The target was a DUF6922 domain-containing protein from bacteria of the candidate phyla, and the sequence used may represent only one domain of it.

Target sequence: MNAKKKNGKSNKKKIAPIKFRRSLFWDVDPKTIDPKKHAAYLVERVVELGNDREARWLYHHYPRPLLRSVIKHSRVLHPSSRVLWNELLKK

The binder was an antibody Fv directed at a largely helical site, with residues numbered sequentially along each chain.

Starting design: VH: QVQLVQSGAEVKKPGASVKVSCKASGYTFSKSIVHWVRQAPGQGLEWMGRIITFVGYTKYAPRLQDRVTMTRDTSTSTVYMELSSLRSEDTAVYYCARTVYTRYNMKSYWGQGTTVTVSS VL: DVVMTQSPLSLPVTLGQPASISCKSSQSLPPKDGTIFLNWFQQRPGQSPRRLIYEASKRDSGVPDRFSGSGSGTDFTLKISRVEAEDVGVYYCMQEQQDPHTFGQGTRLEIK

The two are predicted to dock like this:
Amino acid sequence: MNAKKKNGKSNKKKIAPIKFRRSLFWDVDPKTIDPKKHAAYLVERVVELGNDREARWLYHHYPRPLLRSVIKHSRVLHPSSRVLWNELLKK
Amino acid sequence: QVQLVQSGAEVKKPGASVKVSCKASGYTFSKSIVHWVRQAPGQGLEWMGRIITFVGYTKYAPRLQDRVTMTRDTSTSTVYMELSSLRSEDTAVYYCARTVYTRYNMKSYWGQGTTVTVSS
Amino acid sequence: DVVMTQSPLSLPVTLGQPASISCKSSQSLPPKDGTIFLNWFQQRPGQSPRRLIYEASKRDSGVPDRFSGSGSGTDFTLKISRVEAEDVGVYYCMQEQQDPHTFGQGTRLEIK
């Protein structure tokens, strides 16, 4: 229950390197993705297509308000991804 | 197709523990939420808690939180619910339930139920 | 705890006729990020429960369109436009807005 407490605050500077599977980024060179500038696309891609490890990393490394905003406003997420992540982010 | 298969019926004495398993077949278990719900004989439904499988995070009903533990094994697509310090009022059918979100549809799946009888 | 109160508790219905089940919550269930956390379940005799409606009004996959849900705040309704023999069973509303999630007492639907 309390693991989230340590991550709920400041946040965008906490993007540590993670090795995403290359299948997440088959249509772009991952080195061109700036996690800060392109946060919305990274969040959308991992929320929709990420495996357990990538999803866990995403949950712990971006602020919850950013995650909620991207999920709320995304035009590309399937309903299933929205429901799962809304429940996760509901606390 | 998705099936949730639960472990078989159990008879327990007061004070013992029971561990019920819930295995998904037909697709991988990852990135899901599994709930546990029980139904005492002739009674309605009572929510026990849930586990978010890819993070392992749980929330339990406050009345049960000192006695219930939910865990998962993603390699076998199995979730477990363990209830300790059993009492006769814990006699019930225990269900696991999962919502599967497909590209076109959203389906709720329930296991077949596991009868746990606690007799003194 | 949020108490969910269903009425009626017993509902005999003539085959082919409409049915309506009320569910009232002890506290308002306002939308959170556009989502109302109110569900309806069906439990046929001898079977596990099955979700029919989520988010107050959305049908789950594979649920016939004769089932519909509506409502907001504290007042919610499940309707069956034309009852069929397979609809016999107990119907539960359930809220997921607050922990613990809670169910109504159930409404037993029977064919006259």

The site combined a hydrophobic patch (target Val83, Leu84, Trp85 and Leu88) with charged residues, including target Asp52, Arg56, Glu87 and Lys90. All structures and binding changes described here were computed, and none was measured in the laboratory.

## Variant 1: heavy V55Q, light F37Y

Heavy Val55 in CDR-H2 rested against target Arg56, while light Phe37 in CDR-L1 grazed target Glu87 and Lys90. The predicted binding outcome for V55Q with F37Y, relative to the starting design, was a loss. The variant could not be placed reliably on the target, and neither mutation could be blamed individually.

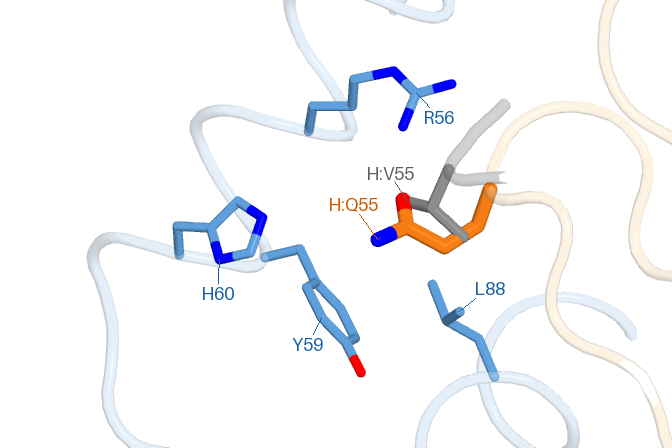
Heavy V55Q near target Arg56 and Tyr59, with the old side chain gray, the new one orange and target residues blue. These views use one predicted model apiece and draw its polar contacts as dashes; the text follows the consensus of the predictions, so the two can differ.

## Variant 2: heavy F29S

Heavy Phe29 in CDR-H1 had no consistent target contact. F29S was expected to raise affinity greatly, and this became the best design so far. Ser29 made no consistent contact either, but heavy Tyr57 now met target Leu88, heavy Tyr104 met target His78, and light Asp33 hydrogen-bonded to target Asn86. Removing the bulky ring may have let the loops settle differently.

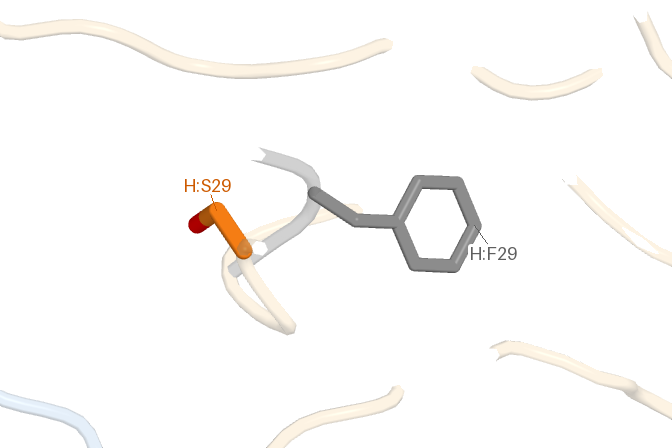
Heavy F29S, with no target residue close enough to draw.

## Variant 3: heavy S30T, light D33Y

Heavy Ser30 hydrogen-bonded to target Asp52, while light Asp33 touched target Arg82 and bonded to Asn86. With S30T and D33Y, the modelled grip neither tightened nor loosened, and the pair was dropped. Thr30 only brushed Asp52, and Tyr33 lay against target Lys72 and Arg82, so packing may have offset the lost hydrogen bonds.

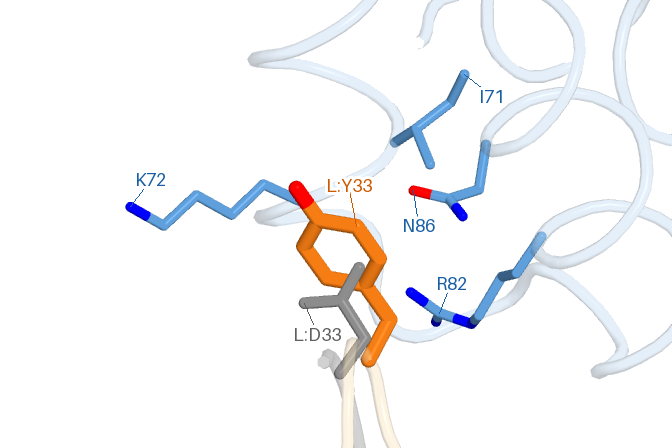
Light D33Y near target Lys72, Arg82 and Asn86.

## Variant 4: heavy F54E

Heavy Phe54 in CDR-H2 nestled among target Asp52, Ala55, Leu84, Trp85 and Leu88, its backbone hydrogen-bonded to Arg56. Against the best design so far, the computed outcome for F54E was a large loss. No reliable binding arrangement emerged, but a carboxylate would probably suit this mostly nonpolar pocket poorly.

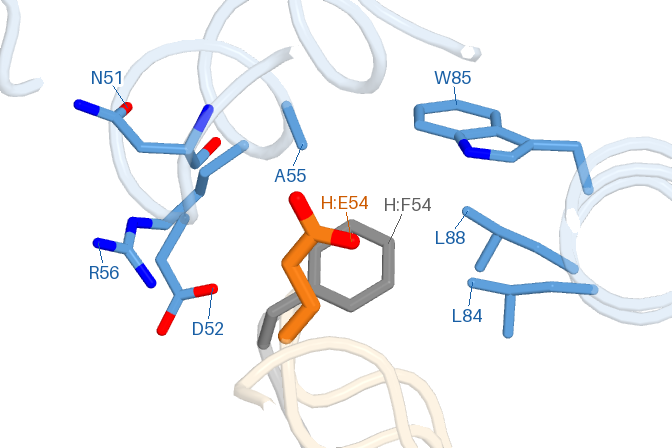
Heavy F54E laid onto the earlier design's pose, near target Asp52, Leu84 and Trp85.

## Variant 5: heavy F54S

F54S replaced the same pocket-filling ring with a small, uncharged side chain. It was expected to lower affinity sharply. The complex was again uncertain, although the result suggested that losing hydrophobic bulk was costly even without an added charge.

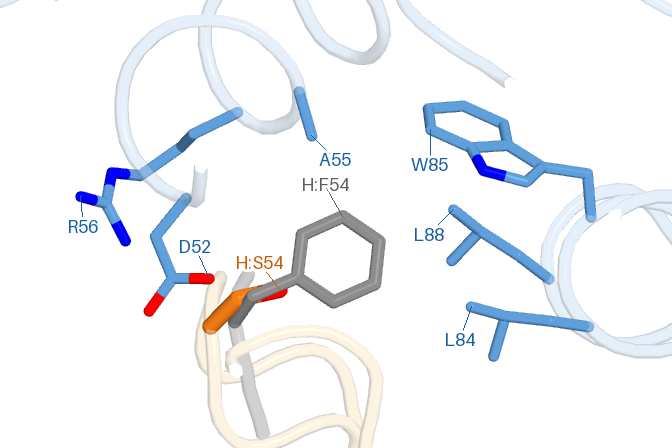
Heavy F54S laid onto the earlier design's pose, near target Ala55, Trp85 and Leu88.

## Variant 6: heavy Y57N

Heavy Tyr57 in CDR-H2 leaned on target Leu88. The predicted grip of the Y57N variant tightened, and the mutation was carried forward. Asn57 kept that contact and hydrogen-bonded to target Tyr59, probably benefiting from a shorter polar side chain. Heavy Arg50 also gained a bond to the backbone of target Glu87 and no longer lay near the like-charged target Lys90.

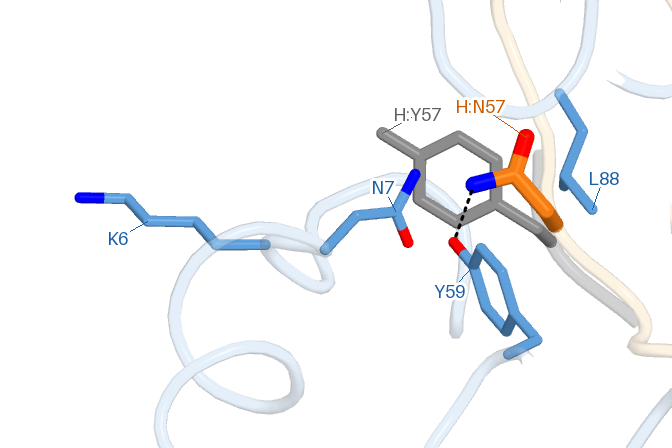
Heavy Y57N near target Tyr59 and Leu88.

## Variant 7: heavy I33V, heavy T102L

Heavy Ile33 in CDR-H1 contacted target Leu84 and Glu87, and the backbone of heavy Thr102 in CDR-H3 hydrogen-bonded to target Ser80. Together, I33V and T102L gave a predicted loss against the best design so far. Leu102 retained the backbone bond, but Val33 scarcely reached Leu84, and other contacts disappeared, including a salt bridge between heavy Arg103 and target Glu48. Looser packing was a plausible cause, though neither mutation was tested alone.

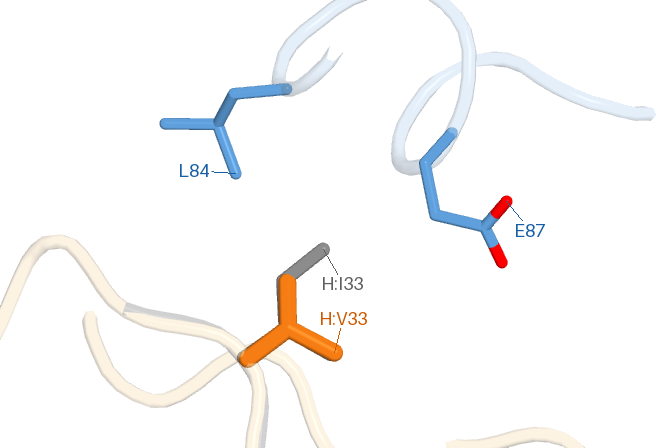
Heavy I33V near target Leu84 and Glu87.

## Variant 8: light Q98H

Light Gln98 in CDR-L3 made no lasting target contact. Q98H was expected to leave affinity intact and was not retained. Histidine likewise found no steady partner, which probably explained the tolerance.

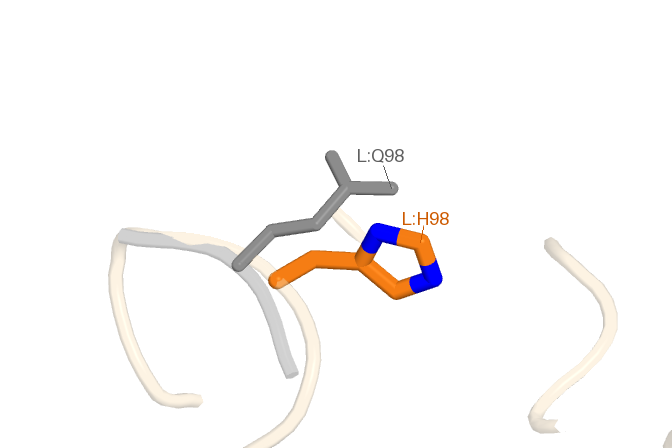
Light Q98H, with no target residue near enough to show.

## Variant 9: heavy S30T, heavy K31M

The heavy Ser30 backbone hydrogen-bonded to target Asp52, while heavy Lys31 bonded to the target Gly50 backbone and touched Leu84. The modelled grip held steady under S30T and K31M, which were set aside. Thr30 bonded to Asp52, and Met31 lay against target Asp52, Ala55 and Leu84, apparently exchanging a polar bond for comparable packing.

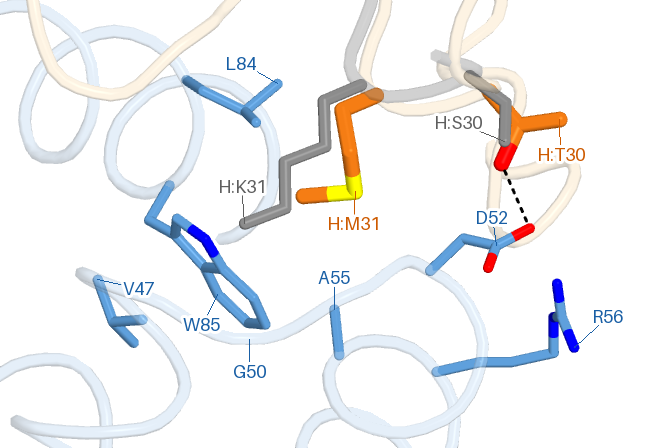
Heavy K31M and S30T near target Gly50, Asp52 and Leu84.

## Variant 10: heavy F54E

F54E was next tried in the design carrying Y57N, where heavy Phe54 occupied the same pocket and also pressed on target Arg56. The computed outcome was a large loss. Glu54 retained packing only with target Ala55 and sat near Asp52, suggesting that charge repulsion compounded the loss of hydrophobic contact.

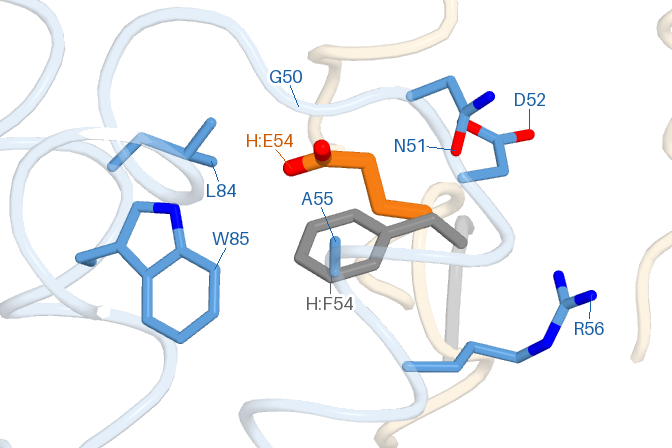
Heavy F54E near target Asp52, Ala55 and Trp85.

## Variant 11: heavy I52M

Heavy Ile52 in CDR-H2 lay against target Glu87 and Leu88. I52M was expected to lower affinity greatly. Methionine kept both contacts, but heavy Phe54 lost target Trp85 and heavy Asn57 lost target Leu88. The longer, unbranched side chain may have unsettled its neighbours in the loop.

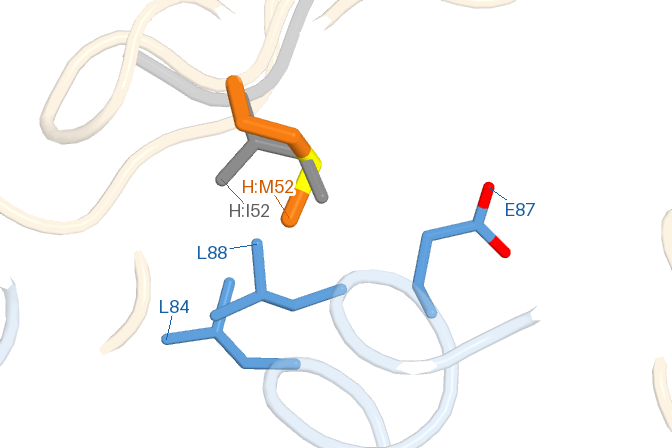
Heavy I52M near target Leu84, Glu87 and Leu88.

## Variant 12: light D33Y

D33Y, now alone, replaced the CDR-L1 aspartate that hydrogen-bonded to target Asn86. The predicted grip was neither tighter nor looser, so aspartate stayed. Tyr33 spread over target Ile71, Lys72, Arg82 and Asn86, while light Lys32 took up a bond to Asn86, possibly compensating for the one lost.

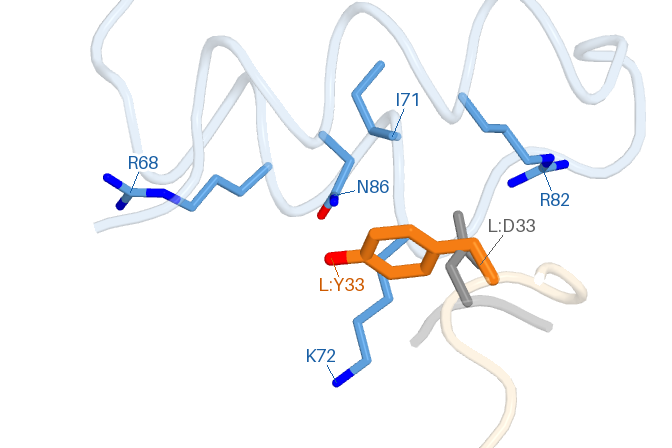
Light D33Y near target Ile71, Lys72, Arg82 and Asn86.

## Variant 13: heavy Y101F, light F37L

Heavy Tyr101 in CDR-H3 covered target Ser80, Val83 and Leu84, and light Phe37 also touched Val83. The predicted outcome for Y101F with F37L was a gain over the best design so far, and both were kept. The new residues had the same partners, while additional contacts included hydrogen bonds from heavy Lys59 to the target Lys90 backbone and from light His101 to target Glu87. Smaller nonpolar side chains may have fitted better around Val83, but their contributions could not be separated.

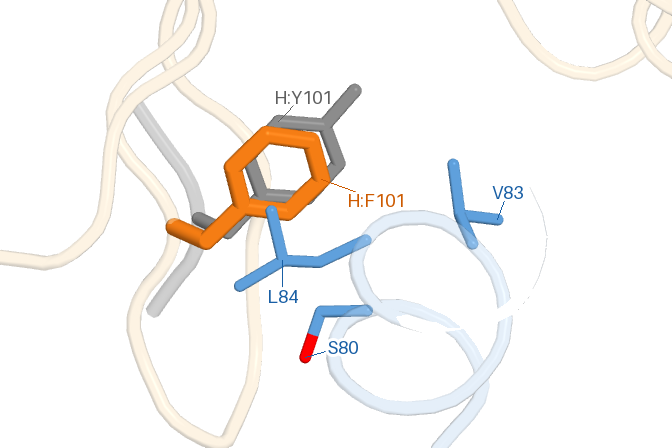
Heavy Y101F near target Ser80, Val83 and Leu84.

## Variant 14: heavy N57E

Heavy Asn57 hydrogen-bonded to target Tyr59 and touched Leu88. N57E was expected to preserve affinity and was not adopted. Glutamate maintained both interactions and added packing against Tyr59, suggesting that the hydrogen bond mattered more than charge.

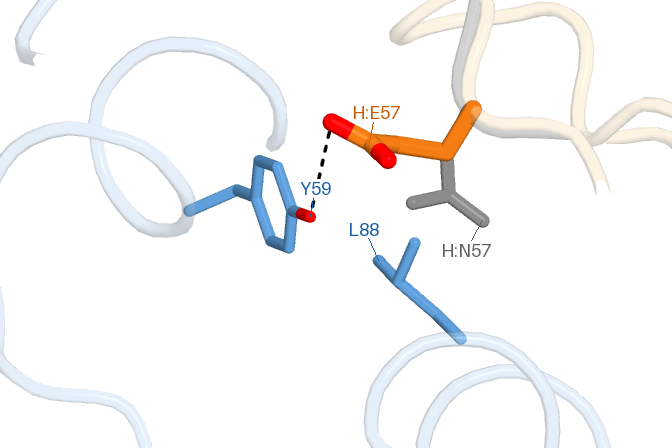
Heavy N57E near target Tyr59 and Leu88.

## Variant 15: heavy S30T

Heavy Ser30 by now only skimmed target Asp52. The modelled grip of the S30T variant was essentially unchanged, and serine remained. Threonine made equally marginal contact, consistent with a peripheral position.

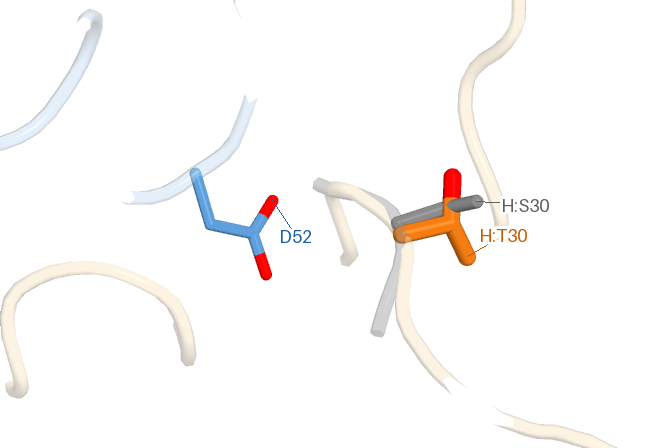
Heavy S30T near target Asp52.

## Variant 16: heavy K31L

Heavy Lys31 hydrogen-bonded to the backbones of target Val47 and Gly50 and touched Leu84. The computed outcome for K31L was neutral, so lysine stayed. Leu31 gave up those bonds but contacted target Asp52 and Leu84. As with methionine, packing may have compensated, even though the salt bridge from heavy Arg103 to target Glu48 also lapsed.

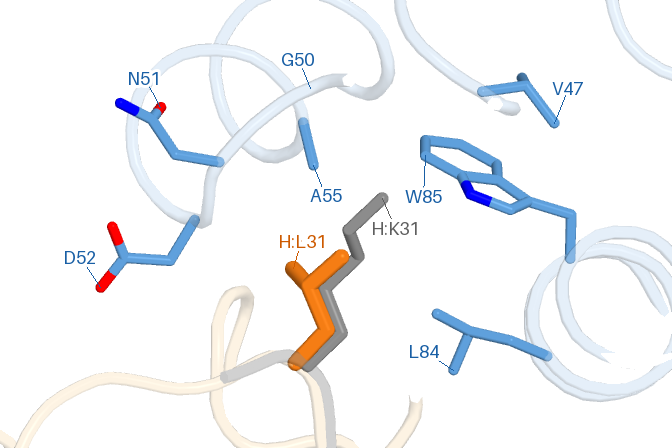
Heavy K31L near target Val47, Gly50, Asp52 and Leu84.

## Variant 17: light Q97Y

Light Gln97 in CDR-L3 made only glancing contact with target Lys90. Q97Y was expected to leave affinity much as it was and was not kept. Tyrosine engaged Lys90 no more closely, so its ring probably added little.

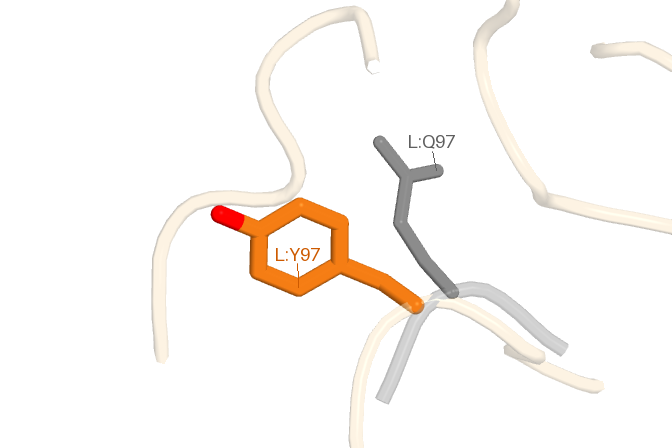
Light Q97Y, with no target residue within drawing range.

## The resulting design

Variant 13 was the best overall, combining heavy F29S, Y57N and Y101F with light F37L. Its interface was confidently modelled, and it was predicted to bind far better than the starting design.

Final design: VH: QVQLVQSGAEVKKPGASVKVSCKASGYTSSKSIVHWVRQAPGQGLEWMGRIITFVGNTKYAPRLQDRVTMTRDTSTSTVYMELSSLRSEDTAVYYCARTVFTRYNMKSYWGQGTTVTVSS VL: DVVMTQSPLSLPVTLGQPASISCKSSQSLPPKDGTILLNWFQQRPGQSPRRLIYEASKRDSGVPDRFSGSGSGTDFTLKISRVEAEDVGVYYCMQEQQDPHTFGQGTRLEIK

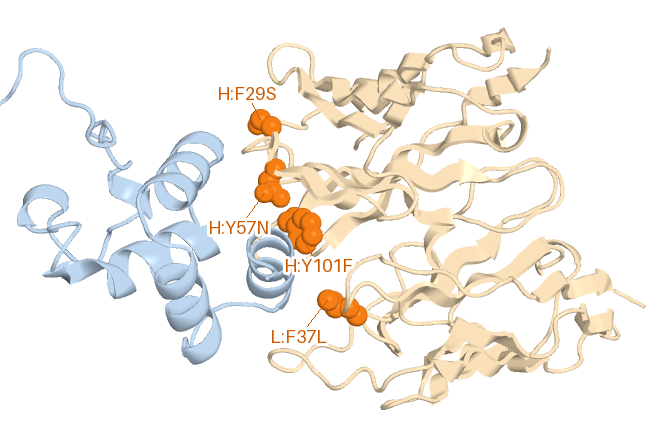
The final complex, with the target pale blue, the binder pale orange and side chains differing from the start as orange spheres.

The predictions favoured close hydrophobic packing on the target helix spanning Val83 to Leu88. This came from phenylalanine at heavy 54, branched isoleucines at heavy 52 and probably 33, and the pairing of heavy Phe101 with light Leu37. Around that core, they favoured a hydrogen-bonding partner for target Tyr59 at heavy 57, either asparagine or glutamate, and serine over phenylalanine at the noncontacting heavy 29. Salt bridges from heavy Arg50 and Arg103 to target Glu87 and Glu48, respectively, also featured, although neither arginine was varied.

Heavy 30 and 31 and light 33, 97 and 98 tolerated the mutations tried, without predicted benefit. The changes to avoid were a small polar or acidic residue at heavy 54, methionine at heavy 52, and the combinations of heavy I33V with T102L and heavy V55Q with light F37Y.